Reading an antibody interface with LSm6

The starting design is an antibody Fv, modelled with its heavy chain (HC) and light chain (LC) lying across the strands, loops and N-terminal helix of the U6 snRNA-associated Sm-like protein LSm6 from Saccharomycetales.

Target: MDTEEQKKTTNSVANYLSGITSSPVIVKLNNGFEYHGILSSIDGFMNIVLEKCSEQVGSKVVKNYNELFLRGNNVMYISQA

Starting design: VH: QVQLQESGPGLVKPSETLSLTCTVSGFSDSYYEIHWVRQAPGKGLEWLGVINDIEETLYNTPFTSRLTISVDTSKNQFSLKLSSVTAADTAVYYCARAEGLRLEHWGQGTLVTVSS VL: EIVLTQSPDFQSVTPKEKVTITCRASQSVGTNLHWYQQKPDQSPKLLIKHASQLLSGIPSRFSGSGSGTDFTLTINSLEAEDAATYYCQQHLNGVYTFGQGTKLEIK

In silico complex, binder last:
């Protein structure tokens, strides 16, 4: 990632994310799994930390986590719940 | 338990390249982020950059033209190279491993002095 | 670029007093703000994550508050071992940024 691209991408992501931190979100992974939790942290690689998170497959809850780390390269999208 | 140790020469001449190594052990999962942070004498903490387990890097804006962070997977060693150093680059250099995107594990730090 | 500005830079304090340290971000970071303690000649230690969540093993006299741009670290009844430099830190924009630090000394 070059200097100009890194700076531009980082600022746009930061502005969006500041509005939804500490909010309920849904994180959809590329493999189809959904994670429903409180967005507590995100970084420049789009790695995500969720709190009070449920793992869902086809709307069925399959596991719960107090804190869950999700790798950015697996994330399809993040939406407000 | 995660352990980190910085190593490298303590003295570097102006205009040359500062080169440091961080040896990391004790991590049990496949994902990792190794960060470099420095602290000039009497000053605060300054984040330099990060490398992750697929060798993606991000650098603090002032350093993007001078900084290279890399890994030698055969030795489990992470490297920092900072080119064209001046006296302003004199600092204690730390490596740190993130957990949950927070810098929870730190090395002891190594002082590098830039002097003629 | 997100700049974190701490206040005060330095404070001389008496044990048992309440100490308040502030951190102001140049733009909103939500609750993505963490506090570190660094004792002399030691590496930094994470105290508080996500503005207000104490890490395990951190004494309850420490607390954090705030969201958006204004954050506070409070030590309700200072102990001698709390003499250290305190840093706020954010990474919402993908770049890890520290405040300039607040040094506490015991009178």
């Amino acid at each position: 990632m070059d200097t100009e691209e890194q700076k531009k991408t980082t600022n746009s992501v930061a502005n969006y994310l500041s509005g939804i931190t500490s909010s309920p979100v849904i994180v959809k992974l590329n493999n189809g799994f959904e994670y429903h939790g409180i967005l507590s942290s995100i970084d420049g690689f789009m790695n995500i930390v969720l709190e009070k998170c449920s793992e869902q497959v086809g709307s069925k809850v399959v596991k719960n986590y107090n804190e869950l780390f999700l790798r950015g390269n697996n994330v399809m999208y993040i939406s407000q719940a | 338990q995660v352990q980190l140790q910085e190593s490298g020469p303590g003295l570097v001449k102006p205009s040359e390249t500062l080169s440091l190594t961080c040896t990391v052990s004790g991590f049990s999962d496949s994902y990792y982020e190794i960060h470099w942070v420095r602290q000039a004498p009497g000053k605060g903490l300054e984040w330099l950059g990060v490398i992750n387990d697929i060798e993606e890097t991000l650098y603090n804006t002032p350093f993007t033209s001078r900084l290279t962070i890399s890994v030698d997977t055969s030795k489990n060693q992470f490297s920092l190279k900072l080119s064209s150093v001046t006296a302003a680059d004199t600092a204690v250099y730390y490596c740190a491993r993130a957990e949950g995107l927070r810098l929870e594990h730190w090395g002891q730090g190594t002082l590098v002095t830039v002097s003629s | 670029e997100i700049v974190l500005t701490q206040s005060p830079d330095f404070q001389s304090v008496t044990p048992k007093e309440k100490v308040t340290i502030t951190c102001r971000a140049s733009q909103s970071v939500g609750t993505n703000l963490h506090w570190y303690q660094q004792k002399p000649d030691q590496s930094p230690k994470l105290l508080i994550k996500h503005a207000s969540q104490l890490l395990s093993g951190i004494p309850s006299r420490f607390s954090g508050s705030g969201s958006g741009t204004d954050f506070t670290l409070t030590i309700n009844s200072l102990e001698a071992e709390d003499a250290a430099t305190y840093y706020c830190q954010q990474h919402l924009n993908g770049v890890y940024t520290f405040g300039q630090g607040t040094k506490l000394e015991i009178k």

Numbering runs sequentially along each chain, and residues without an HC or LC label belong to the target. The HC loops gather around F45, cover V49 and F69, and form salt bridges with R71 and E67. The LC meets the helix and hydrogen-bonds to S22, S40, S41 and E51. Every structure and binding effect here is computed, not measured. Each variant is compared with its parent, the best design so far.

1. Does LC G30S give the target a stronger partner than the parent? Prediction: No, a weaker one. The glycine in CDR-L1 only grazes T21, whereas serine hydrogen-bonds to T21 and S22. Those added bonds do not explain the decline, and the parent stays.

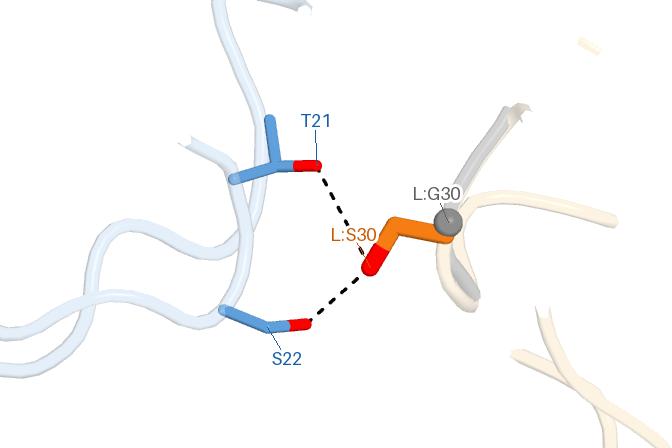
LC G30S near T21 and S22, with the old binder laid onto the new pose, the old side chain gray, the new one orange and target residues blue. Only one of the repeated predictions is pictured each time, with dashes for its possible hydrogen bonds; the description keeps to bonds found in a majority of the models.

2. Is there any binding benefit from HC R102N + LC H91V + LC V95Q? Prediction: None, the set is a liability. CDR-H3 loses its salt bridge to E67, while CDR-L3 loses a hydrogen bond to S41 and a faint touch on T10. New contacts elsewhere, including a bond from LC H50 to S41, apparently fail to compensate, though no one mutation can be blamed.

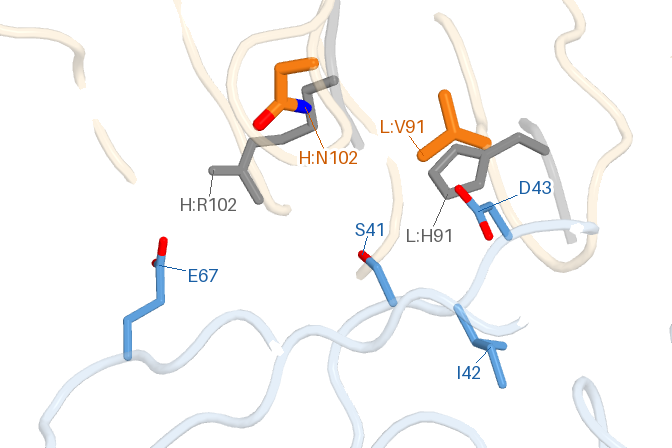
LC H91V and HC R102N with S41, I42, D43 and E67.

3. Does HC L58Q + LC S28F + LC N32L help, hurt or make no difference? Prediction: It hurts. In the parent, HC L58 of CDR-H2 rests against Q6, G44 and F45, while the two CDR-L1 residues skim the target. The variant has no reliable pose, so a cost from placing polar glutamine beside F45 is only one possibility.

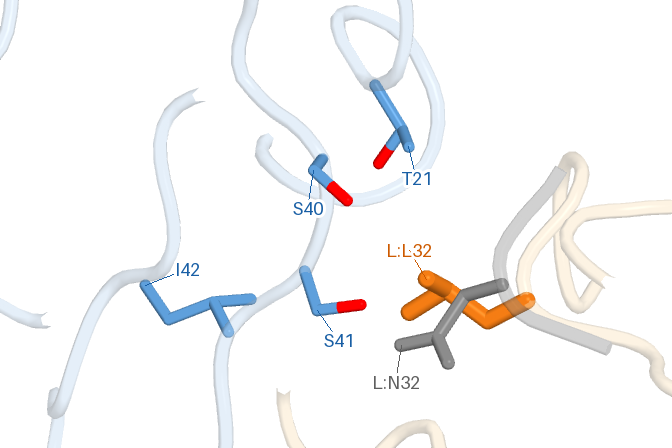
LC N32L with T21, S40, S41 and I42.

4. How does LC N93G change affinity for the target? Prediction: It probably lowers it. The asparagine in CDR-L3 leans on T10 in the helix, and glycine keeps only a passing contact with A14. Lost packing or a more flexible loop could account for the cost.

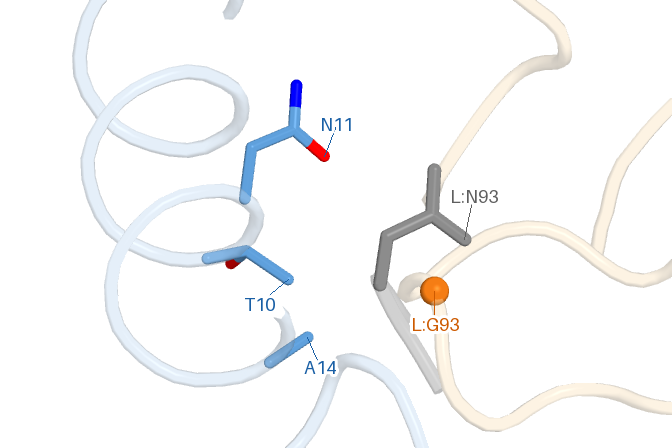
LC N93G with T10, N11 and A14.

5. After HC D53Q, how well does the antibody bind? Prediction: Probably far less well than before. The aspartate in CDR-H2 forms a salt bridge with R71, which neutral glutamine cannot reproduce. The variant cannot be placed with confidence, but so large a loss from one mutation suggests that this charge pair is an anchor.

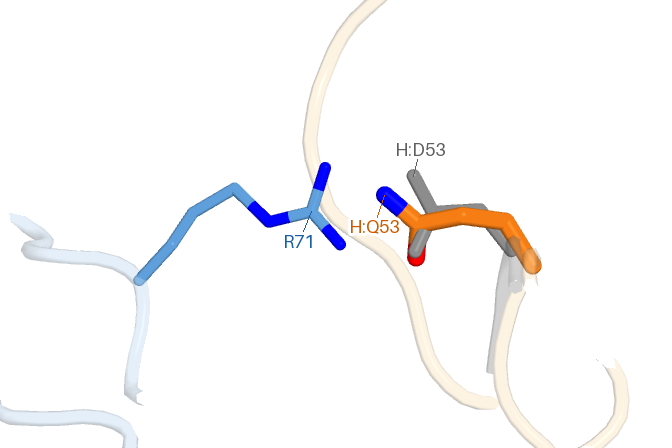
HC D53Q near R71, with the variant laid onto the parent's pose.

6. Does LC L92D impair binding? Prediction: Yes, binding is impaired. This CDR-L3 leucine lies against A14 and S18 on the helix. No dependable pose emerges for aspartate, which plausibly pays a price for bringing a charge into a spot suited to hydrocarbon.

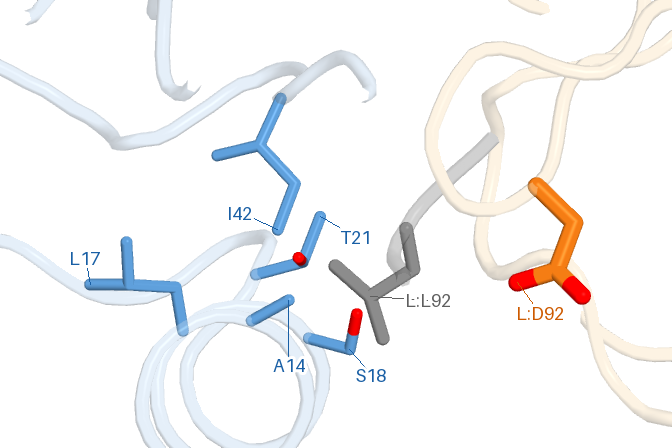
LC L92D with A14, L17, S18, T21 and I42.

7. Does HC Y31L + HC E56L + LC V29H make a stronger partner for LSm6? Prediction: No, a much weaker one. In the parent, HC Y31 of CDR-H1 hydrogen-bonds to N47 and lies against F69 and R71, HC E56 flanks F45, and LC V29 brushes T21. Losing the aromatic ring may matter, but with three mutations and an uncertain pose the cause stays open.

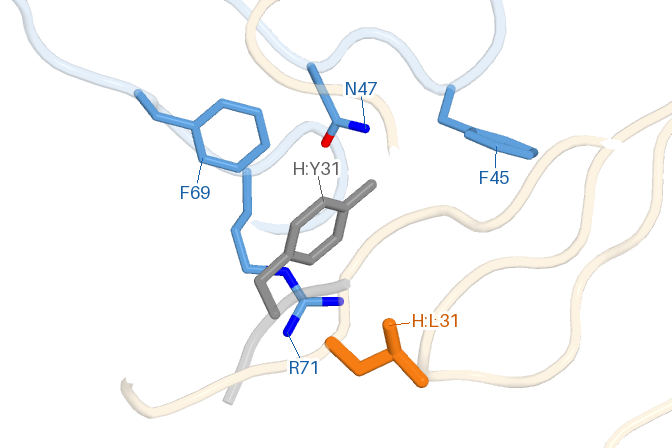
HC Y31L near F45, N47, F69 and R71, with the variant laid onto the parent's pose.

8. Does any benefit come from HC Y31F + HC Y59L + LC S28R? Prediction: None, binding suffers. Phenylalanine keeps the contacts with F69 and R71 but lacks the hydroxyl that bonds to N47. The backbone bond from HC position 59 to Q6 also goes, and the new arginine merely skims S18 and G19. HC E33 and HC N52 lose their packing against F45, so the cost may be spread over several sites.

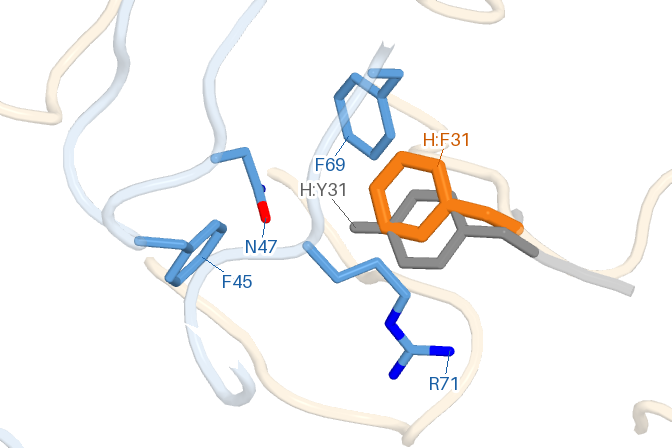
HC Y31F with F45, N47, F69 and R71.

9. How should we rate HC G100L: helpful, harmful or neutral? Prediction: Helpful. The glycine in CDR-H3 hardly reaches V49, whereas leucine settles against V49, E67 and F69. It probably extends the nonpolar patch that neighbouring HC L101 covers on the strands. This variant becomes the parent.

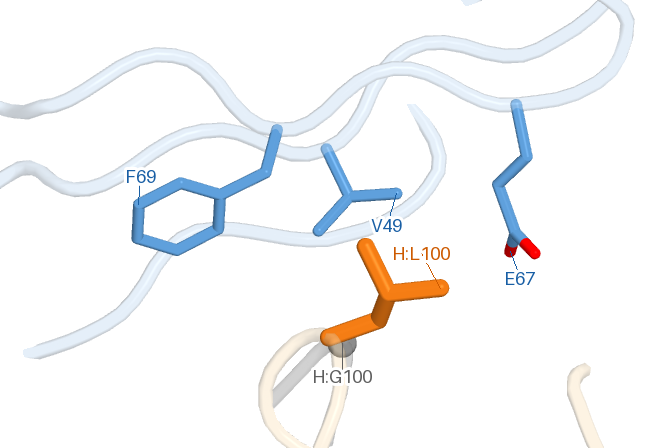
HC G100L with V49, E67 and F69.

10. What does HC E104L do to affinity? Prediction: It probably leaves it unchanged. Neither side chain at this CDR-H3 position makes a lasting contact with the target, which may be why the charge is dispensable. The mutation is not kept.

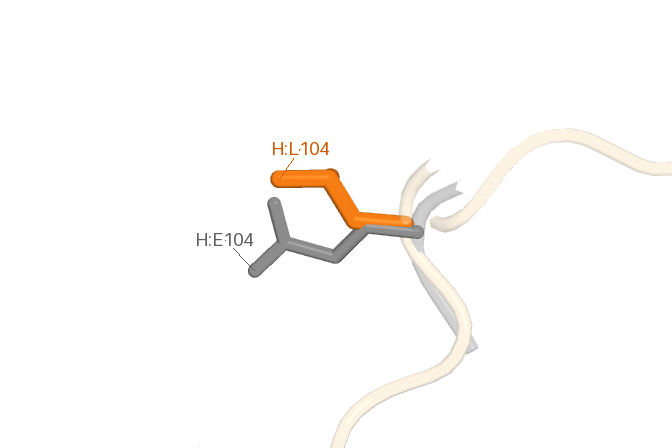
HC E104L, with no target residue close enough to draw.

11. With HC I54E, how well does the antibody bind? Prediction: Probably about as well as before. The isoleucine in CDR-H2 just reaches R71, while glutamate forms a salt bridge with it and a hydrogen bond to N73. The cost of stripping water from the charge, or the accompanying loss of LC L92's contact with L17, may offset these gains. The parent stays.

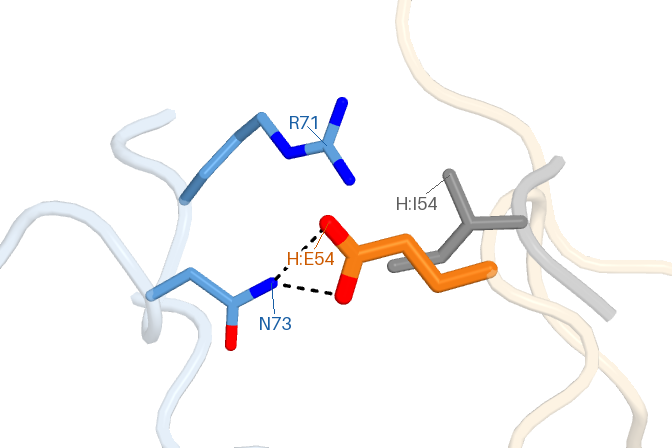
HC I54E with R71 and N73.

12. Does HC Y31F + HC E33Q + HC I54E weaken binding? Prediction: No, binding is left intact. In CDR-H1, glutamine replaces a like-charge encounter with D43 by a hydrogen bond, and HC E54 again engages R71 and N73. However, HC positions 31 and 33 both lose their bonds to N47, and the ring loses F69. Gains and losses may cancel, and the set is not carried forward.

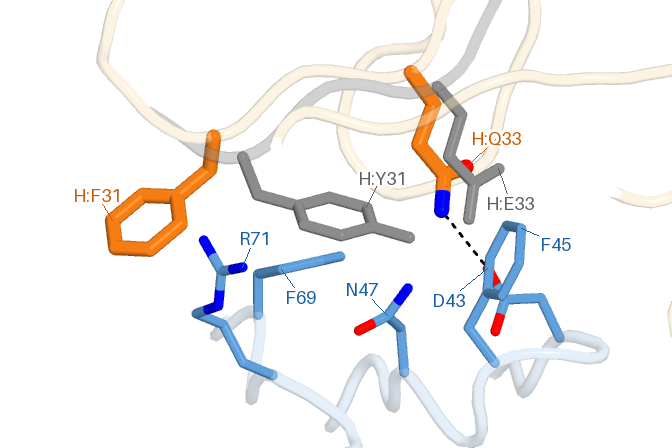
HC Y31F and HC E33Q with D43, F45, N47, F69 and R71.

13. Is the antibody a stronger partner with LC H50A? Prediction: No, an equivalent one. In the current parent this CDR-L2 histidine sits against S40 and S41, and alanine holds neither. That packing seems to contribute little, and the parent stays.

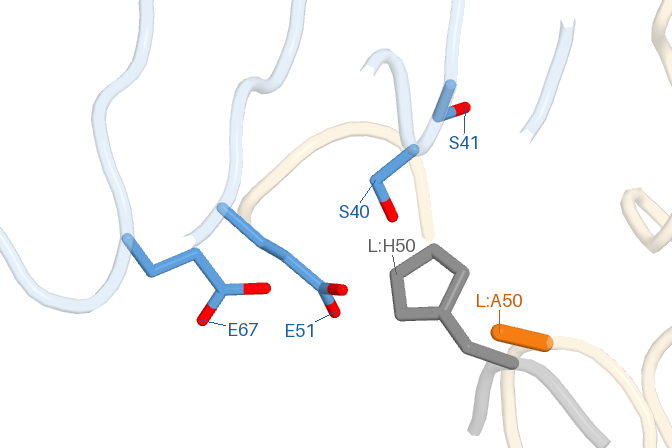
LC H50A with S40, S41, E51 and E67.

14. Is anything gained from HC Y59I? Prediction: No benefit, no harm. In the current parent this CDR-H2 tyrosine has no persistent target contact. Isoleucine restores the backbone hydrogen bond to Q6 seen at the start, but that bond appears to be worth little. The mutation is left behind.

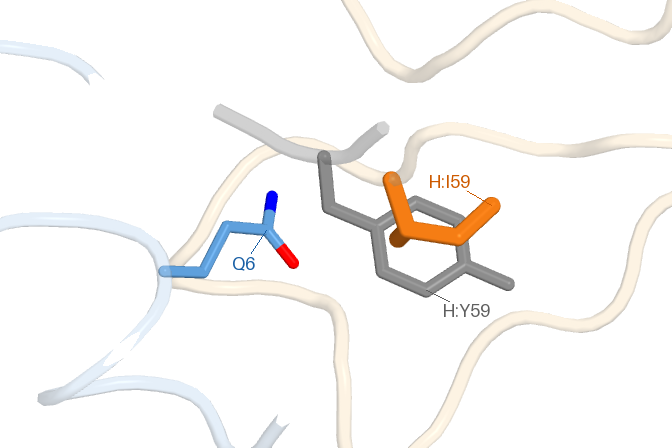
HC Y59I with Q6.

15. Does HC E33Q + HC I54E + LC G30S help, hurt or leave things level? Prediction: It helps. HC Q33 bonds to D43 and stays against F45, giving up its bond to N47. HC E54 engages R71 and N73, while LC S30 rests on T21 and bonds to its backbone and to S22. Alone, on earlier or identical parents, the serine hurts and the glutamate is neutral, so the gain may depend on context. Variant 12 differs both in carrying HC Y31F and in lacking LC G30S, so no single mutation earns the credit. All three enter the new parent.

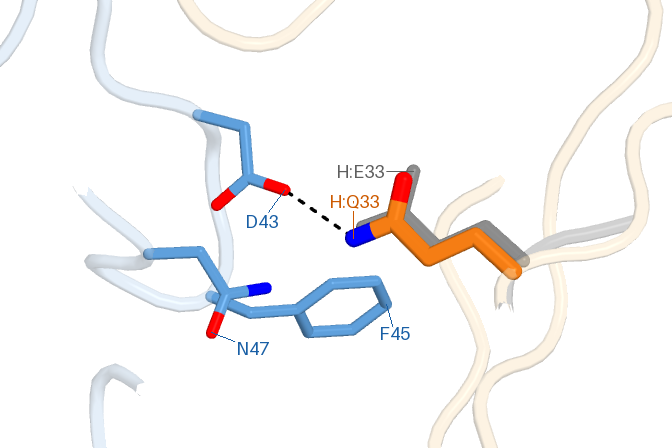
HC E33Q with D43, F45 and N47.

16. How does HC V50L + HC E54A + HC L101D change affinity? Prediction: It probably lowers it sharply. In the parent, HC V50 contacts F45, HC E54 holds R71 and N73, and HC L101 nestles among S41, I42, D43, N47, V49 and F69. Burying an aspartate near D43 is a likely problem, though the mutations are not separated and the variant has no trustworthy pose. The parent stays.

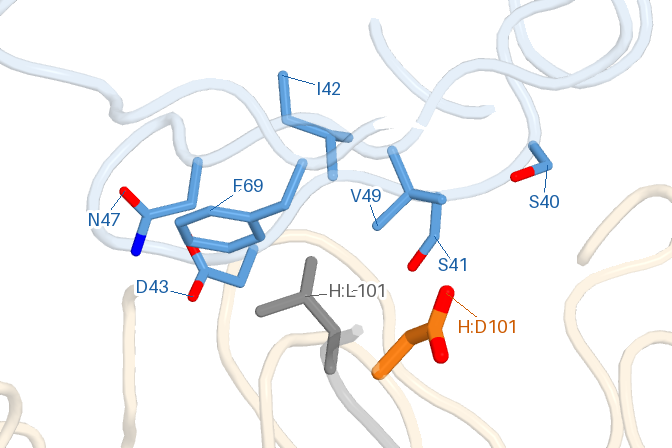
HC L101D near S41, I42, D43, N47, V49 and F69, with the variant laid onto the parent's pose.

The best design overall is variant 15, carrying HC E33Q + HC I54E + HC G100L + LC G30S. It is predicted to bind far better than the starting design, with moderate confidence in the modelled interface.

Final design: VH: QVQLQESGPGLVKPSETLSLTCTVSGFSDSYYQIHWVRQAPGKGLEWLGVINDEEETLYNTPFTSRLTISVDTSKNQFSLKLSSVTAADTAVYYCARAELLRLEHWGQGTLVTVSS VL: EIVLTQSPDFQSVTPKEKVTITCRASQSVSTNLHWYQQKPDQSPKLLIKHASQLLSGIPSRFSGSGSGTDFTLTINSLEAEDAATYYCQQHLNGVYTFGQGTKLEIK

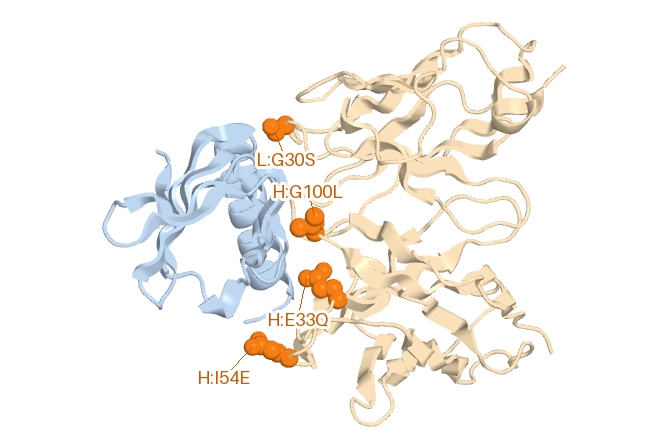
The whole final complex, with the target pale blue, the binder pale orange and side chains that differ from the start as orange spheres.

What, then, does LSm6 want from a binder? The predictions favor leucines at HC 100 and 101 over V49 and F69, with direct evidence for HC 100, and an acidic residue at HC 53 facing R71. Along the helix they favor keeping LC L92 and LC N93. They also favor neutral HC Q33 beside D43, acidic HC E54 beside R71 and small, polar LC S30 beside T21 and S22, taken as a set.

Less directly, they support retaining HC Y31, the packing of HC V50, HC E56 and HC L58 around F45, and the polar contacts of HC R102 and LC H91. They disfavor putting charge where a leucine packs, or removing it at HC 53. An extra hydrogen bond or salt bridge does not by itself ensure better predicted binding.